# Shaping a helical minibinder against ribosome-binding factor A

The target was ribosome-binding factor A from *Campylobacter jejuni*: MNPSEIKKLRTESILKELIPEALANLDDENLKNLCVVDVECKKGRYDAFVYLDKMFFNVHEQEKILSSLKKASRALQNYCMSEQGWYRCPNFHFKFDDRLEYQNHMDALFEKIKKDKNES

The starting design was a 90-residue minibinder: MSPKERSKELLEEILKEKGLKVSEKELNEYVNAAGMGLNVYMKAHEKIERGEMTPKEVARESIEYVKKRNKNPNLLEAVEAFLELFAKAD

Here is the predicted structure of the unmutated complex.
């Protein structure tokens, strides 16, 4: 792995932790509890694709959240730059992750919880 | 019924059992925080399948993630109880 790839992976790891902190700092109920699933830098570190979990959001809510994140993107970048001492932060591109693979298992847990409560 | 609606029903039961009354706005905040904790729990679930962590350990990590983002003690009590239900069922 060359030095450029190491810096990319480190940036991705840092942003996975900083972006949730930046979202909490915005004091927006709909943004502060978003779960960042993954961060993937592209074109070196010029772009960062930020994948969000969609479990609790329908399509309309997802569209509204993405619109709000576009408006907040510069503030989120500024937070990350201030915390890390960076002169430049990647441009953020927010997406909801379609790879929610846990739905069947999660549904089974909800059903078991319901059954256990009814039997107590 | 969506995962959000099911989580809201469970939280309403937990809040009633604990004698905690919340406004509709507060309830939505509790539901969103529980969703965060459940997302973290479900993302880590393969560690349970591999025997690397117990459900209780994963639930503990999940509530710690929520604690970093929310300091309301009543909310945290409710979300912790919510995640414990999943850990016990798992």
């Amino acid at each position: 792995m060359n030095p450029s790839e190491i810096k990319k992976l480190r940036t991705e790891s840092i942003l996975k932790e900083l972006i949730p902190e930046a979202l909490a700092n915005l004091d927006d109920e709909n943004l502060k509890n978003l779960c960042v699933v993954d961060v993937e830098c592209k074109k070196g570190r010029y772009d960062a694709f930020v994948y969000l979990d969609k479990m609790f959001f329908n399509v309309h809510e997802q569209e509204k959240i993405l619109s709000s994140l576009k408006k907040a993107s510069r503030a989120l970048q500024n937070y990350c730059m201030s915390e890390q001492g960076w002169y430049r932060c990647p441009n953020f591109h927010f997406k909801f992750d379609d790879r929610l693979e846990y739905q069947n298992h999660m549904d089974a847990l909800f059903e078991k919880i319901k059954k256990d409560k009814n039997e107590s | 019924m969506s995962p959000k609606e099911r989580s809201k029903e469970l939280l309403e039961e937990i809040l009633k059992e604990k004698g905690l009354k919340v406004s509709e706005k507060e309830l939505n905040e509790y539901v969103n925080a529980a969703g965060m904790g459940l997302n973290v729990y479900m993302k880590a679930h393969e560690k349970i399948e591999r025997g690397e962590m117990t459900p209780k350990e994963v639930a503990r990590e999940s509530i710690e993630y929520v604690k970093k983002r929310n300091k309301n003690p009543n909310l945290l009590e409710a979300v912790e109880a919510f995640l414990e239900l999943f850990a016990k069922a798992d």

The site combined the target's loops around N33 and D53 to F57 with a helical face bearing Y102, H105, M106, L109, F110 and I113. Binder helices 1 and 2 reached both regions, while helix 4 lay against the helical face.

All structures and outcomes here came from computational predictions of the interface, with no affinities measured. Each variant was made from the best design so far, called the incumbent, and compared with it.

## 1. R6K + S7T + N39I

In helix 1, R6 touched target F110 and formed a salt bridge with E111, while S7 met target F56. In helix 2, N39 touched target C35 and hydrogen-bonded to D53. The combination was predicted to be advantageous and became the incumbent.

K6 switched its salt bridge to target D107, and T7 stayed on F56. I39 lost the hydrogen bond but added target F56, while binder K43 paired with target D53. Extra nonpolar surface near F56 may have helped, although no mutation was isolated.

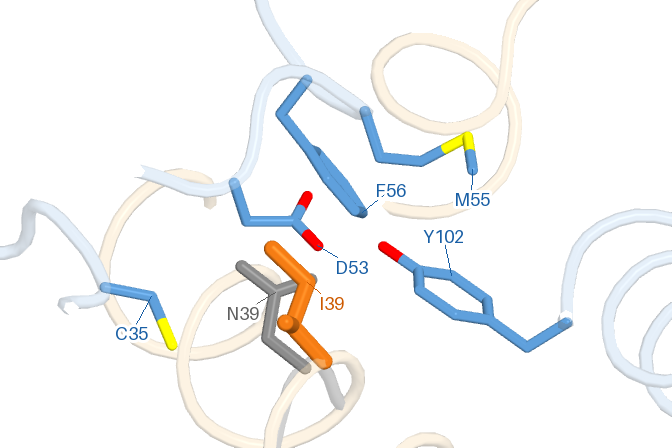
N39I is shown with the old side chain in gray, the new one in orange, and target C35, D53, M55, F56 and Y102 in blue. Here and below, any dashes link polar atoms that lie close in one sampled model; some don't hold up in repeat predictions, and the text doesn't count them.

## 2. M36T

M36, in helix 2, rested against target N33. Threonine was predicted to be tolerated, with no clear change, so the incumbent stayed.

T36 kept that contact and hydrogen-bonded to the N33 backbone. A new hydrogen bond may do little more than replace one made with water.

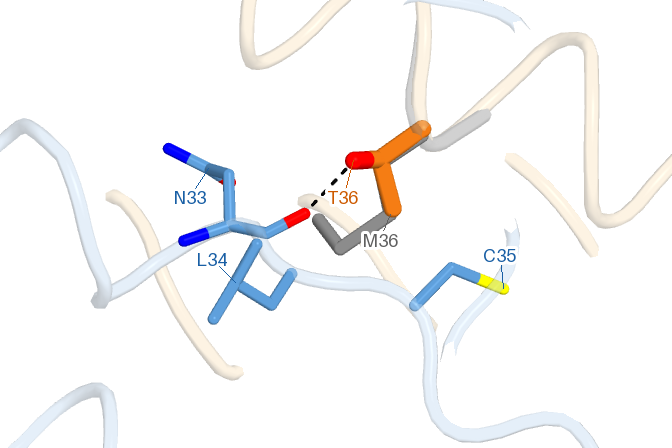
M36T is shown beside target N33, L34 and C35.

## 3. K4R + D90S

K4, in helix 1, touched target F56 and paired with E61. The terminal D90 hydrogen-bonded to target H105 and touched L109. Predicted to be tolerated without benefit, the pair was not carried forward.

R4 kept target F56 but lacked the salt bridge, and S90 only grazed target L109. The lost polar contacts apparently mattered little in this setting.

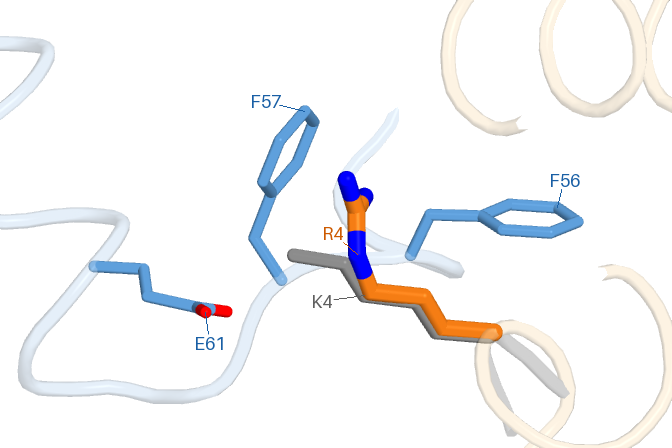
K4R is shown near target F56, F57 and E61.

## 4. G35M

G35, in helix 2, made only glancing contact with target F56. The mutation was predicted to be severely damaging and was discarded.

M35 lay against F56, but binder P3 and K4 lost their contacts with that ring. Having no side chain, glycine probably left room for the target loop to settle against both helices.

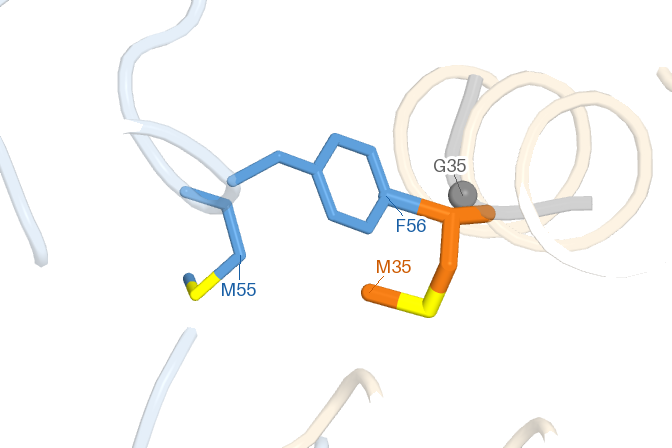
G35M is shown with target M55 and F56.

## 5. K4V + K43F

K4 contacted target F56 and E61. K43, in helix 2, touched target V37 and Y102 and formed a salt bridge with D53. These mutations were predicted to be tolerated, leaving the incumbent in place.

V4 retained target F56, and F43 retained target V37 and Y102. Both salt bridges disappeared, so nonpolar contact may have compensated for them.

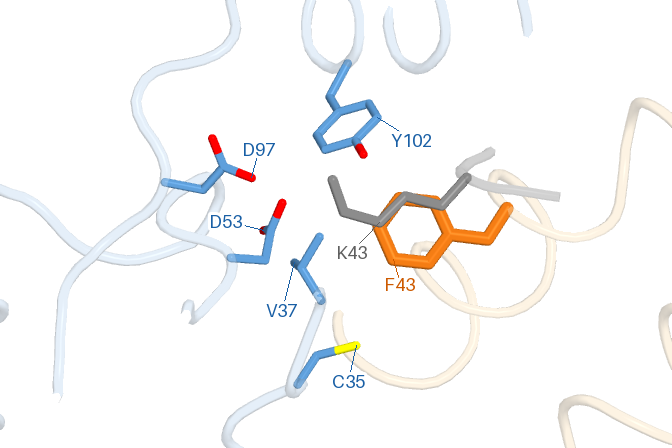
K43F is shown among target V37, D53 and Y102.

## 6. N32M

N32, in helix 2, scarcely reached target E29 and N33. Methionine was predicted to be slightly advantageous, and this variant became the incumbent.

M32 reached target N33, F56 and F57, although binder I39 lost its contact with F56. The small gain plausibly came from placing a flexible, nonpolar side chain against the aromatic rings.

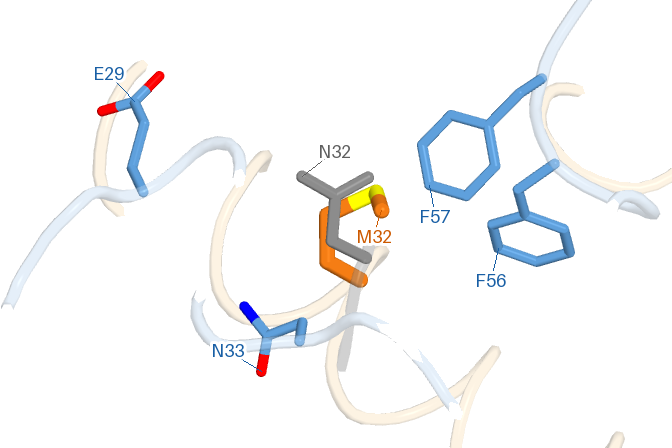
N32M is shown with target E29, N33, F56 and F57.

## 7. L38M + F86Y

L38, in helix 2, met target M106 and F110. F86, in helix 4, lay against target L109, F110 and I113. The pair was predicted to be tolerated but offered no gain, and was not kept.

Both new side chains lost target F110 while holding their other partners. Binder M1 picked up F110, perhaps offsetting the loss.

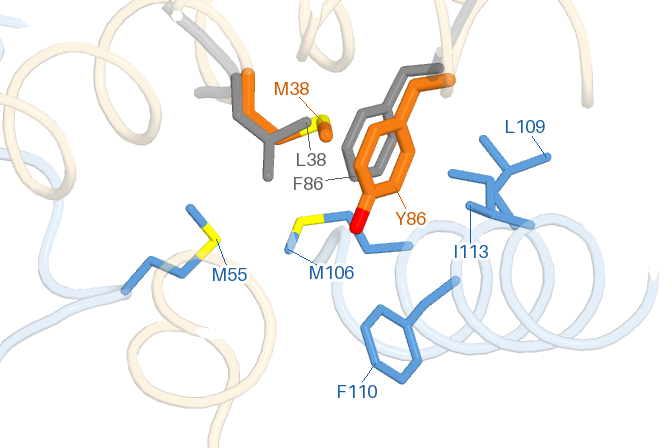
L38M + F86Y is shown against target M106, L109, F110 and I113.

## 8. K4R + M36A + N72D

K4 touched target F56, M36 touched target N33, and the loop residue N72 had no consistent target partner. This set was predicted to be strongly advantageous and was carried forward whole.

R4 hydrogen-bonded to the target F56 backbone and paired with E61. A36 still met target N33, while D72 made no lasting contact. Binder K43, Y65 and R69 gained hydrogen bonds to the target backbone at V36, L34 and P20, respectively. The smaller residue at binder position 36 may have let helix 3 approach, but the credit could not be divided among the mutations.

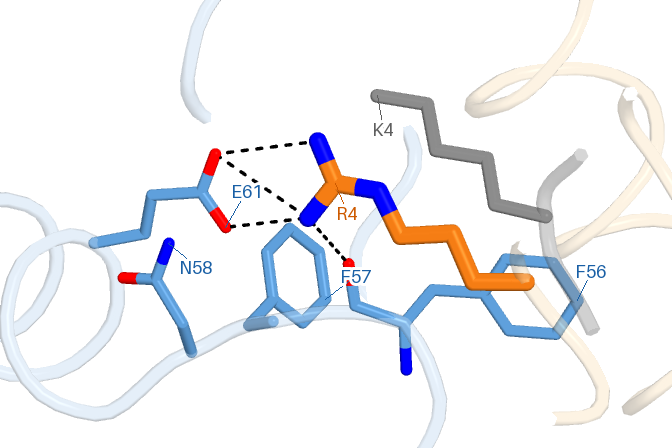
K4R is shown beside target F56, F57, N58 and E61.

## 9. G35L + L38F + F86V

G35 grazed target F56, L38 met target M106 and F110, and F86 covered target L109, F110 and I113. The predicted effect was severely damaging, so the incumbent stood.

L35 pressed against target F56, which lost binder T7. F38 added target L109, but V86 hardly reached L109 or I113. Crowding at binder position 35 would echo variant 4, and shrinking F86 may have added to the cost.

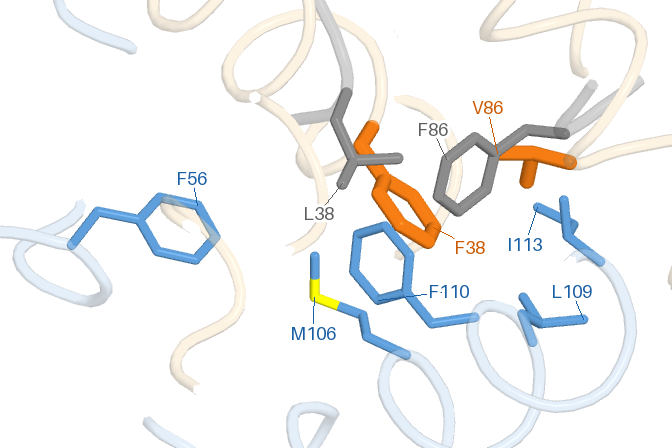
L38F + F86V is shown with target M106, L109, F110 and I113.

## 10. M42K + L85V + A89Q

M42, in helix 2, sat among target Y102, H105 and M106. In helix 4, L85 touched target I113, and A89 met target K112 and I113. Together the mutations were predicted to be highly damaging, and none was retained.

K42 formed a salt bridge with target D53 and reached L100, but left H105. V85 kept its partner, and Q89 added a hydrogen bond to target D116. Partly burying a charge at binder position 42 may have cost more than the new polar contacts returned.

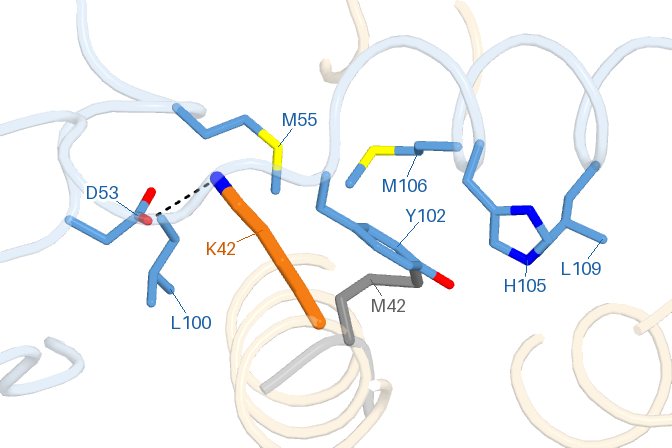
M42K is shown among target D53, L100, Y102, H105 and M106.

## 11. A36M + M42L + D90W

A36 touched target N33, M42 met target Y102, H105 and M106, and D90 engaged target H105 and L109. This variant was predicted to be severely damaging and was set aside.

M36 still touched target N33, but L42 lost target H105. W90 lay on H105 without the hydrogen bond or the L109 contact. Restored bulk at binder position 36 or a branched side chain at 42 could have disturbed the fit, as could the large tryptophan.

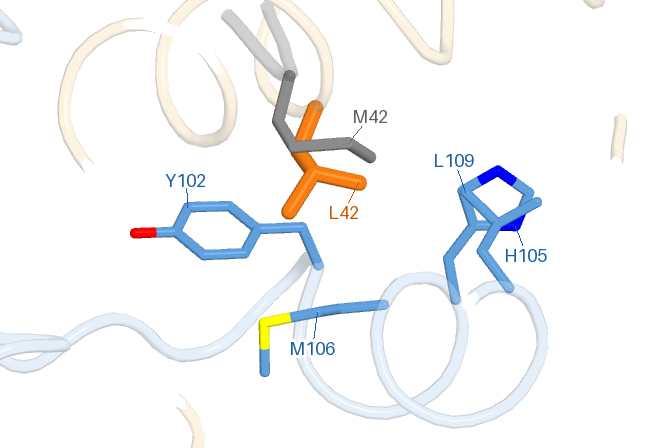
M42L is shown against target Y102, H105, M106 and L109.

## 12. K43L + H45Y

In helix 2, K43 hydrogen-bonded to the backbone of target V36, while H45 touched and hydrogen-bonded to target H105. The pair was predicted to be advantageous and gave the new incumbent.

Both hydrogen bonds disappeared. L43 nestled against target V37 and Y102, and Y45 rested on target H105. Nonpolar burial may have outweighed the lost bonds, but the mutations were not separated, and variant 5 had gained nothing with a nonpolar residue at binder position 43.

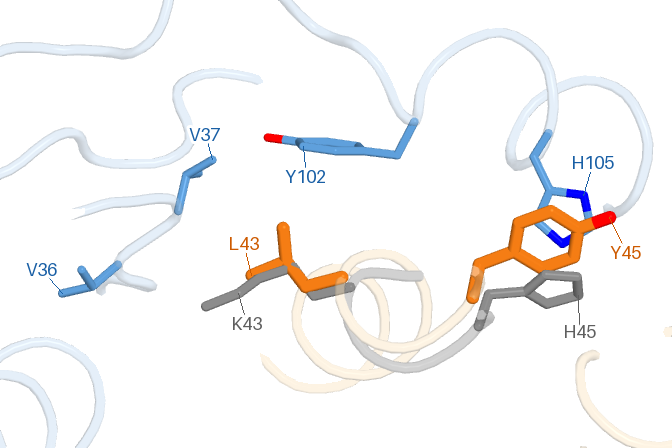
K43L + H45Y is shown with target V36, V37, Y102 and H105.

## 13. G35Y + M42V

G35 lay just within reach of target F56, and M42 contacted target Y102, H105, M106 and L109. Predicted to be highly damaging, the pair was dropped.

Y35 touched target D53, M55, F56 and M106 and hydrogen-bonded to D53. However, binder P3 lost F56, R4 lost its polar contacts, and V42 fell short of target L109. As in variant 4, bulk at binder position 35 probably pushed the target loop away from helix 1.

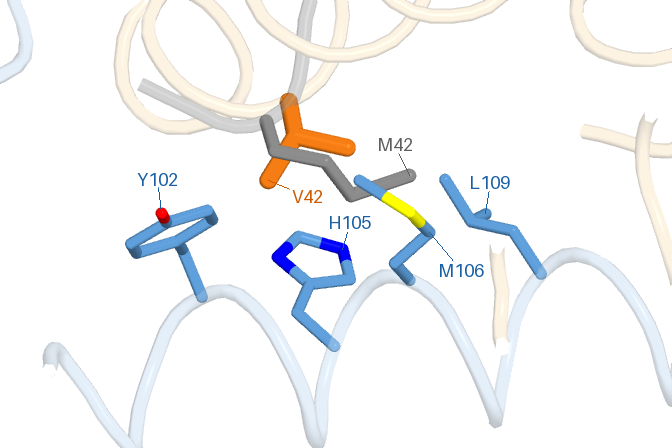
M42V is shown beside target Y102, H105, M106 and L109.

## 14. R4K

R4 touched target F56, hydrogen-bonded to its backbone and paired with E61. The return to lysine was predicted to be tolerated, with essentially no change, and the incumbent kept arginine.

K4 preserved only the nonpolar contact with F56. Arginine's polar contacts therefore seemed dispensable, suggesting that K4R alone did not explain the large gain in variant 8.

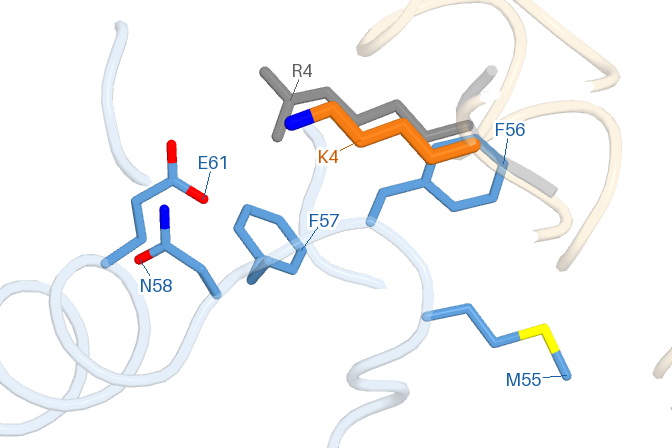
R4K is shown near target F56, N58 and E61.

## 15. P3Y + L38Y + A89M

P3, in helix 1, touched target M55, F56 and M106. L38 met target M106 and F110, and A89 met target K112 and I113. The combination was predicted to be damaging and was not adopted.

Y3 hydrogen-bonded to target Q103 and D107 but left F56. Y38 hydrogen-bonded to target H105 but left F110, and M89 added target D116. Binder K6 and E17 lost their salt bridges. The larger side chains may have won local contacts at the expense of the overall fit.

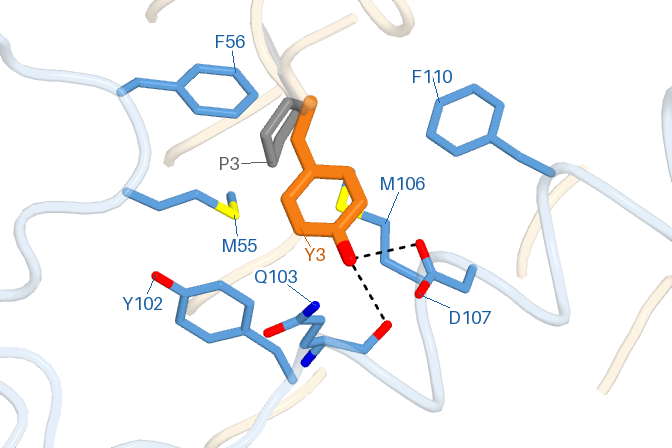
P3Y is shown among target M55, F56, Q103, M106 and D107.

## 16. M32N + L43I + L85R

M32 lay against target F56 and F57, L43 against target V37 and Y102, and L85 against target I113. The predicted result was severely damaging, and the incumbent remained.

N32 lost the aromatic contacts, I43 lost target Y102, and R85 only brushed target I113. Nonpolar contact thus thinned across the site. Since N32M had brought only a slight gain, its reversal was probably not the whole explanation.

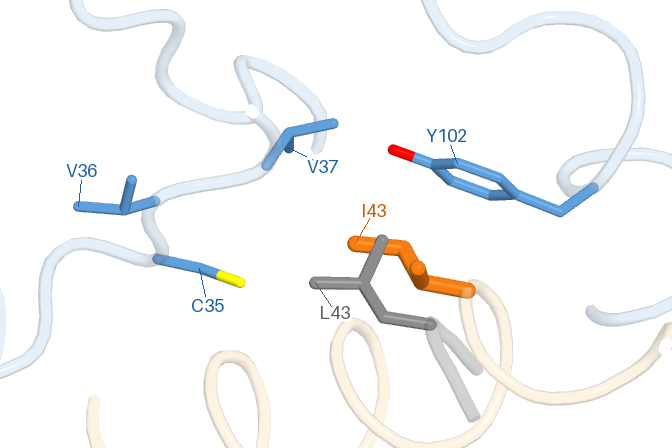
L43I is shown with target C35, V36, V37 and Y102.

## The final design

The best design overall was variant 12: MSPREKTKELLEEILKEKGLKVSEKELNEYVMAAGAGLIVYMLAYEKIERGEMTPKEVARESIEYVKKRNKDPNLLEAVEAFLELFAKAD

It carried K4R + R6K + S7T + N32M + M36A + N39I + K43L + H45Y + N72D. Relative to the start, this set was predicted to be strongly advantageous, and the interface was modelled with confidence.

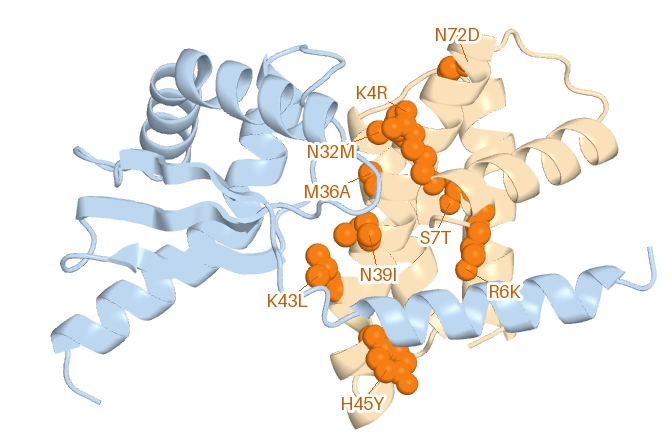
The final complex is shown with the target in pale blue, the binder in pale orange, and side chains that differ from the start as orange spheres.

## What this target wants from a binder

The predictions favored a largely nonpolar face on binder helix 2: methionine at 32 for target F56 and F57, isoleucine at 39 near target C35 and M55, and leucine at 43 for target V37 and Y102. Binder L38, M42, Y45, L85 and F86 covered the target's helical face with aliphatic and aromatic side chains. Binder P3, R4 and T7 surrounded target F56, while Y65 and R69 hydrogen-bonded to the target backbone, possibly helped by a small residue at binder position 36.

The predictions also favored leaving space, most clearly with glycine at binder position 35. Every replacement of binder M42 or L85 belonged to a damaging variant, though always alongside other mutations. Binder position 4 was permissive, accepting lysine, arginine or valine. The changes to avoid, on these predictions, were bulk at binder position 35 and, less certainly, charged or branched side chains at 42, a charge at 85, a small residue at 86, and tyrosines at 3 and 38 together.